Side-chain replacements in a minibinder against an Enterococcus DUF1828 protein

The target was a DUF1828 domain-containing protein from an unclassified Enterococcus.

Target sequence: MNRRKKIEELKHSFSDEKKFVDTGYYRIRTLDEQSIEMAYLVAGSCGETIVHPQITILFDEHKTIGITLIDMLASPPKFLHRDLTNEQEIDLELDALIEKFSHAAIIIKKQN

Starting binder: MSREEEIIEELLEELEKEGFVKSEEERRKFKEFIERFINFLKGFKTKRQREEVVGQVAEYFGMKFGKSAEGLFRRFFEEIEEIIEEEKQ

Computed backbone of the complex, before any changes:
């Protein structure tokens, strides 16, 4: 199953309002016709939520790729705009984030 | 010294004054972080995108160093935003 199909399925369980599942919060925001944002967030000690990570995803007819990545709990915090030097890294992080969401979606379905 | 570099140096001086930076090694690491973050901000096309990311980083700084650090970081990036918008004009 490709990334786009997995993400479309995840939109049934997640929305632009963050949802707490097990260890943290999960959020999917549609940014425009060709891009979405997926984020896993953890609570900080003062009530803030911190992305770990947040990835902006661009899609068209034939590909779905990460174009920005923010990870505030990386050491040091990580900021990437997609380029030739980091495209494999961003897409590995994207695939990992999609799997994390898929696991969380299974937890939600068991609770309902 | 460019306007951007002057603003960065002012931020580093304030971080030292507030006690958030206590050594030359820490100063160098903070400067590198700030420079990388400014370069990251320049990759966004809109002010709104930059403001959202600045907010996340400012809250992180508030978590690590306290509320005064969050405010300092937000004021610093208001000046950086002015420079970014001028360069994109």

All structures and outcomes here were computed by a prediction model, and real binding may differ.

1. The first round made the replacement Q56S in helix 3 of the binder, and it scored below its parent, the starting design. Glutamine had rested against target V51 and hydrogen-bonded to target Q54, whereas serine only grazed target M72. It was probably too short to bridge the gap, and Q56 stayed.

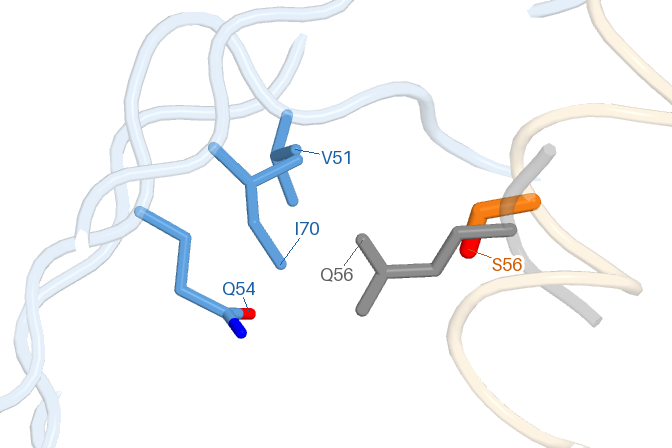
Q56S is shown with the old side chain in gray, the new one in orange, and target V51, Q54 and I70 in blue. Only one of the repeated predictions is pictured each time, with dashes for its possible hydrogen bonds; the description keeps to bonds found in a majority of the models.

2. Further along helix 3, M63S scored about level with the parent. Methionine had lain against target G44, E48 and I50. Serine still touched E48, hydrogen-bonded to it, and made a backbone hydrogen bond to target S45. The polar gains seemed to offset the lost packing, and the parent was kept.

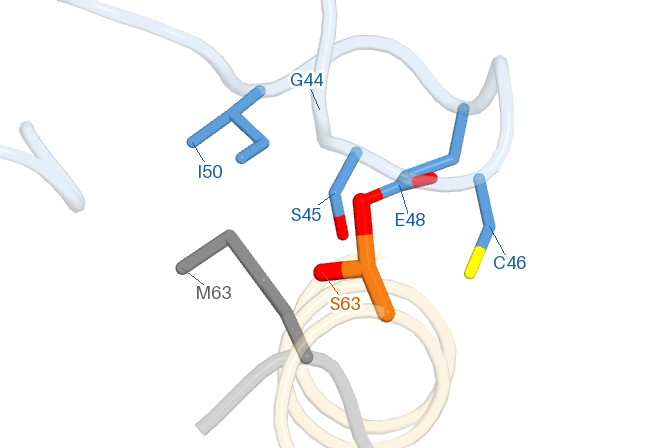
M63S is shown beside target G44, S45, E48 and I50.

3. G62L, also in helix 3, was predicted to boost binding. Glycine had made no lasting contact with the target, and leucine merely brushed target E48. So light a touch explained little, though leucine also favors a helix more than glycine does and may have steadied this segment. The variant became the parent.

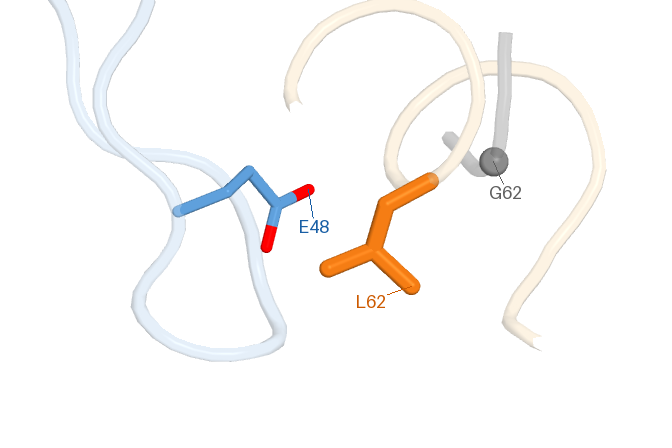
G62L is shown next to target E48.

4. With F33Y in helix 2, predicted affinity was far lower. Phenylalanine had nestled against target M72, P77 and F79; tyrosine leaned on target P76 and F79 and hydrogen-bonded to the P77 backbone. The binder shifted, bringing its Y60 onto P77 but separating its R36, F44 and Q56 from target P77, H81 and Q54, respectively. Accommodating a hydroxyl on this nonpolar patch apparently disturbed the wider fit, so F33 remained.

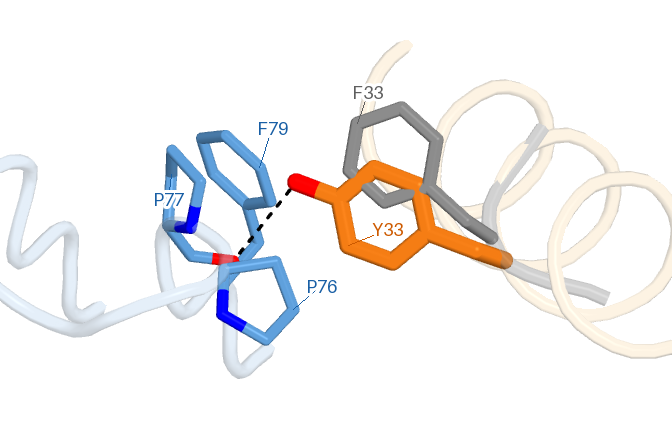
F33Y is shown with target P76, P77 and F79, the old binder laid onto the new pose.

5. The pair R36K+E52K came out behind in the prediction. In helix 2, R36 had hydrogen-bonded to the backbone of target P77, while lysine only skimmed target P76 and F79. In helix 3, E52 had formed a salt bridge with target R29 while sitting near the like charge of target E37. Lysine reversed this, pairing with E37 and facing repulsion from R29. The lost hydrogen bond was a plausible cost, but neither replacement was tested alone, and both were dropped.

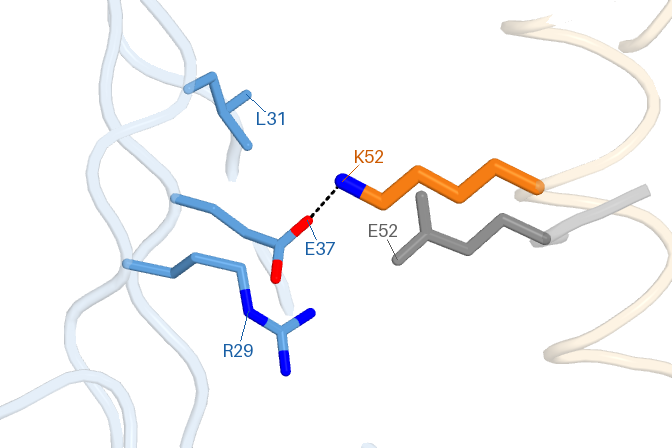
E52K is shown with target R29, L31 and E37.

6. F20L+E59D was superior to the parent by the score. Binder position 20, in a loop, had no sustained target contact with either side chain, and position 59 in helix 3 met target E48 both before and after. Nearby, binder L62 now settled against target C46 and E48. That closer fit may have helped, although the gain could not be assigned to either replacement. Both were carried forward.

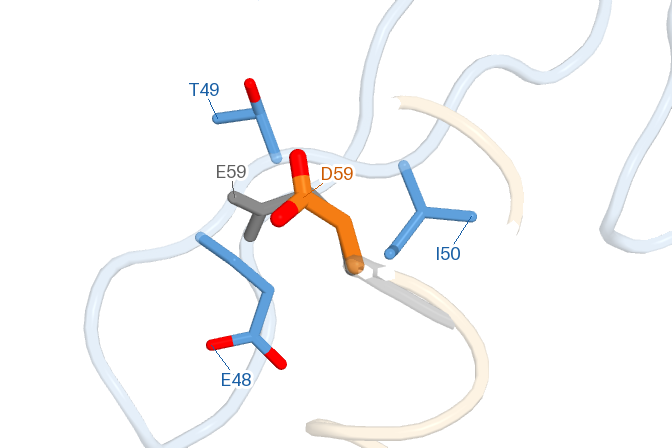
E59D is shown alongside target E48, T49 and I50.

7. F40I, in helix 2, was predicted to diminish binding. Phenylalanine had covered target I70, F79, L80 and H81, with a backbone hydrogen bond to H81. Isoleucine reached those residues and target T68, but the hydrogen bond vanished and the binder moved. New interactions, including a salt bridge from binder K45 to target D32, came with lost contacts at binder F33, R36 and F44. The flat ring seemed to seat the helix better on these strands, and it was retained.

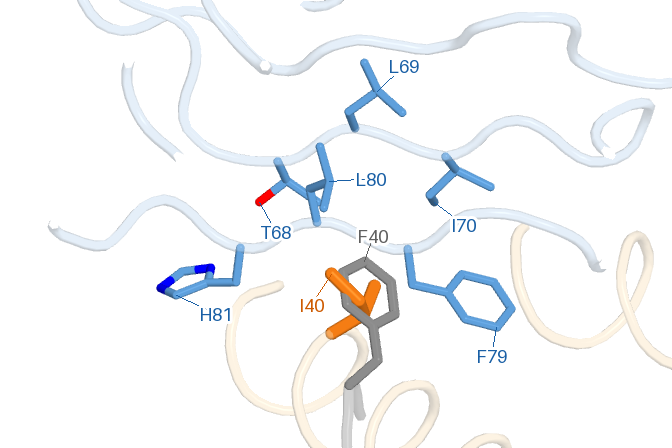
F40I is shown among target T68, I70, F79, L80 and H81.

8. Q56I came out ahead in the prediction and gave the next parent. The binder gave up glutamine's hydrogen bond to target Q54, and isoleucine fitted against target V51, I70 and M72. Taken with the serine of round 1, this suggested that the site rewarded a side chain large and nonpolar enough to cover these hydrophobic residues, even at the price of a hydrogen bond.

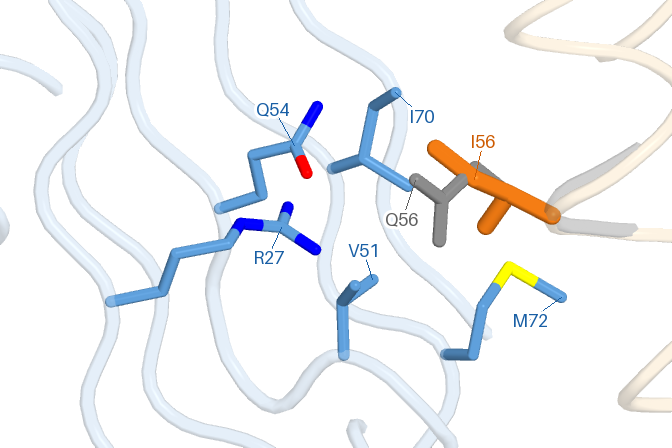
Q56I is shown with target V51, Q54, I70 and M72.

9. Predicted affinity was lower for D59Y+L62I. Tyrosine kept aspartate's contact with target E48, hydrogen-bonded to it and reached target I50, but isoleucine lost leucine's hold on target C46 and E48. Binder M63 also let go of E48. Losses along this part of helix 3 may have outweighed the new contacts, though the replacements could not be judged separately. Neither was kept.

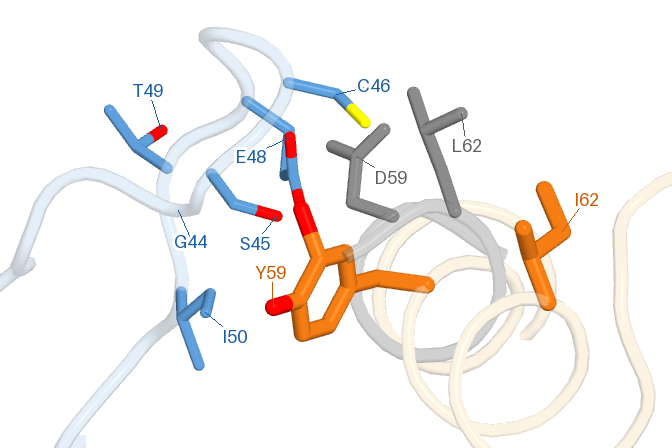
D59Y+L62I is shown near target C46, E48, T49 and I50.

10. In helix 2, F33M+F37L scored above the parent. Methionine retained only target P77 from the M72, P77 and F79 patch that F33 had covered, and leucine took over F37's contact with target F79. Elsewhere, binder F40 gained target T68 and binder Y60 gained P77. The smaller side chains perhaps let neighboring rings sit more snugly. The credit belonged to the pair, which passed into the parent.

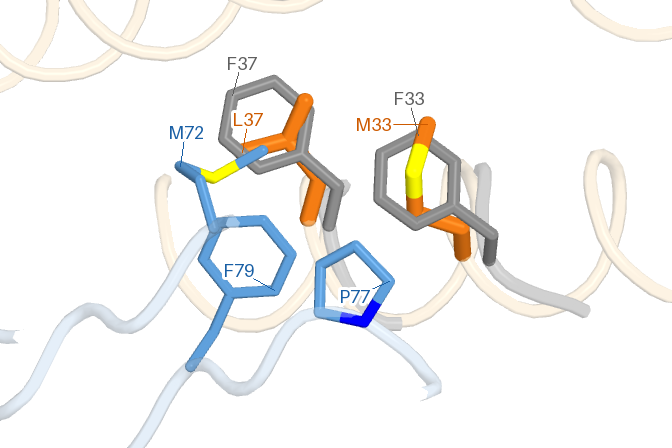
F33M+F37L is shown against target M72, P77 and F79.

11. F40L+L62V fell far behind in the prediction and was discarded. Leucine at 40 still met target T68, I70 and F79, but lost target L80 and H81 along with the backbone hydrogen bond. Valine at 62 no longer held target C46 or E48, and binder F44, I56 and D59 lost contacts too. Loosening separate parts of the interface at once could explain the size of the drop, with each replacement's share unknown.

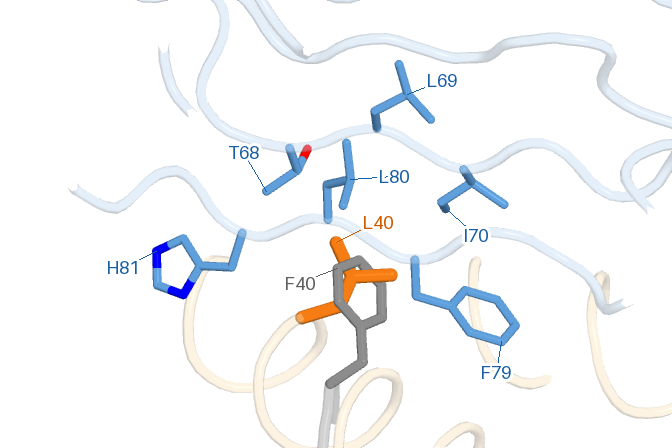
F40L is shown with target T68, I70, F79, L80 and H81.

12. K17E, a charge reversal in helix 1, left predicted affinity essentially unchanged. Neither lysine nor glutamate had a steady partner on the target, which probably explained why the charge mattered so little. The parent kept K17.

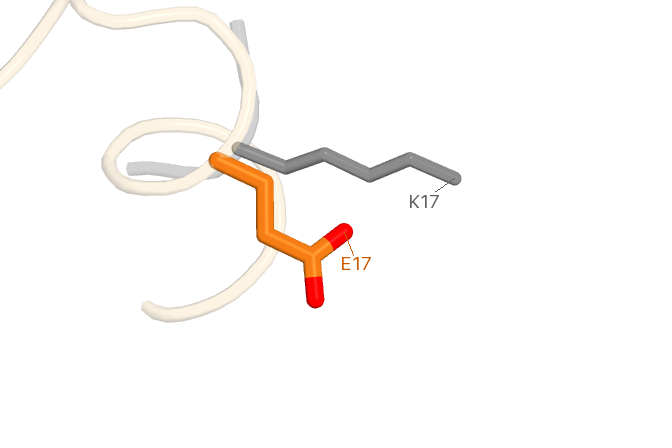
K17E is shown, with no target residue close enough to draw.

13. M63S, now on the parent from round 10, came out roughly even in the prediction. Serine preserved methionine's contacts with target E48 and I50 and added hydrogen bonds to target S45 and E48, while binder Y60 slipped off target P77. Polar groups must shed water to pair up, which may be why the new bonds brought no net gain. M63 stayed.

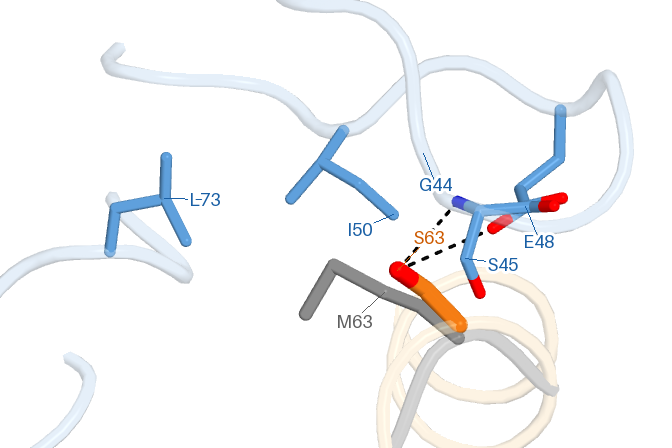
M63S is shown near target S45, E48, I50 and L73.

14. By the score, N39A in helix 2 was on a par with the parent. Although it adjoined binder F40, this position made no lasting target contact as either asparagine or alanine, so there was presumably little to lose. The replacement was not adopted.

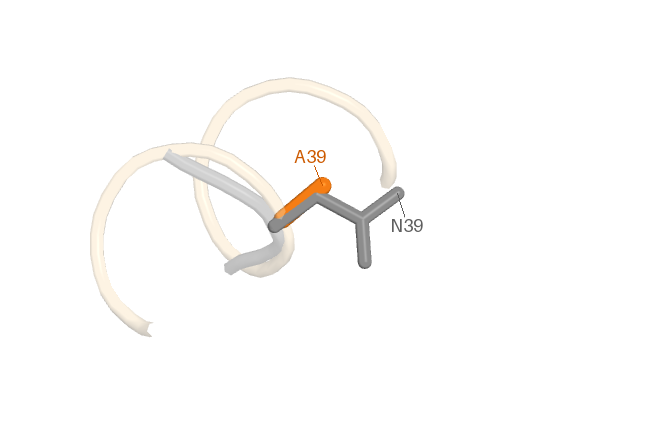
N39A is shown without target residues, as none lay close enough.

15. The replacement I83V, in helix 4, made no appreciable difference to predicted binding. Neither side chain engaged the target, and the binder apparently tolerated being a carbon shorter here. The parent stood.

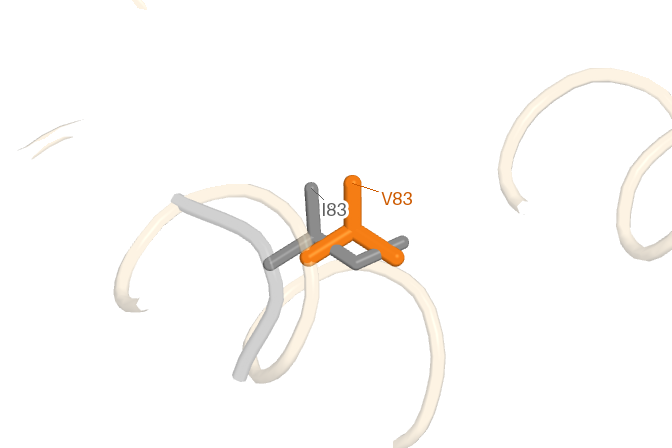
I83V is shown, with no target residue within drawing range.

16. M33K+L62I was far inferior by the score. Lysine touched target P77 as methionine had, and isoleucine kept target C46 but lost target E48. Binder F40 lost target T68, and binder Y60 traded P77 for target I50. A charge beside a nonpolar patch may have been costly, as may a β-branched residue in helix 3, but this round could not separate them. Both were left out.

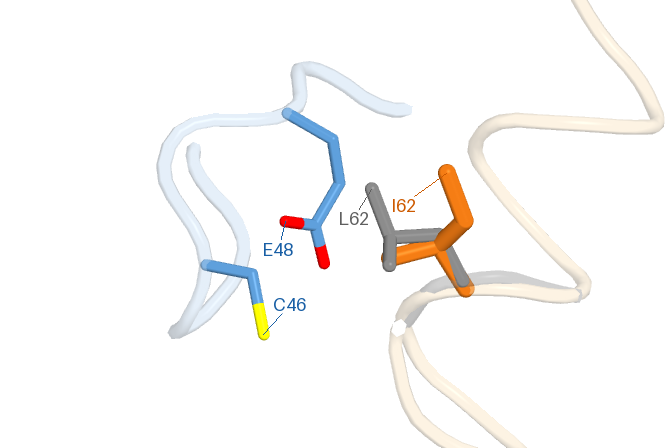
L62I is shown beside target C46 and E48.

17. N39P+M63S scored about the same as the parent and was not taken forward. Proline, like asparagine, had no steady target contact. Serine repeated its hydrogen bonds to target S45 and E48, while binder M33 gained target F79 and binder F40 and Y60 lost target T68 and P77, respectively. Since M63S alone had been neutral, the model appeared to tolerate the proline, even though prolines often disrupt real helices.

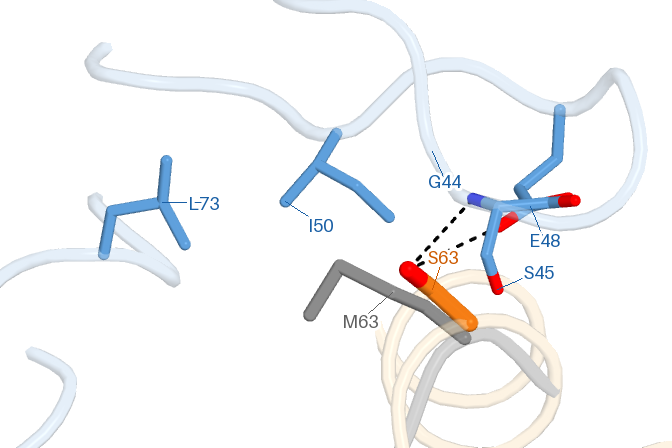
M63S is shown with target G44, S45, E48 and I50.

The best design was the one from round 10, carrying F20L+F33M+F37L+Q56I+E59D+G62L. It scored far above the starting design, and its interface was predicted with confidence.

Final binder: MSREEEIIEELLEELEKEGLVKSEEERRKFKEMIERLINFLKGFKTKRQREEVVGIVADYFLMKFGKSAEGLFRRFFEEIEEIIEEEKQ

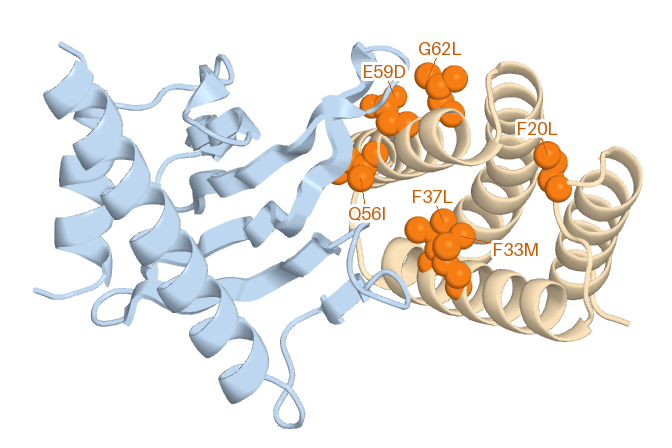
The final complex is shown with the target in pale blue, the binder in pale orange, and side chains that differ from the start as orange spheres.

Against this target, the predictions favored a mostly hydrophobic face on helices 2 and 3. They preferred phenylalanine at binder position 40, spanning target T68, I70, F79, L80 and H81, and a substantial nonpolar residue such as isoleucine at 56, over target V51, I70 and M72. Binder M33 and L37 were favored as a pair against target P77 and F79. Leucine at 62 suited target C46 and E48, and settled there once D59 and L20 had arrived together. Binder F44, V53, V57 and Y60 completed the nonpolar face but were never varied, while position 63 accepted either methionine or serine.

The predictions disfavored tyrosine at binder position 33, isoleucine at 40 and serine at 56. Lysine at 33, leucine at 40, tyrosine at 59, β-branched residues at 62 and lysines at 36 and 52 were also suspect, though each appeared only in a losing pair. Extra hydrogen bonds did not by themselves raise predicted affinity; the model tended to prefer nonpolar side chains that fitted the target without unseating their neighbors.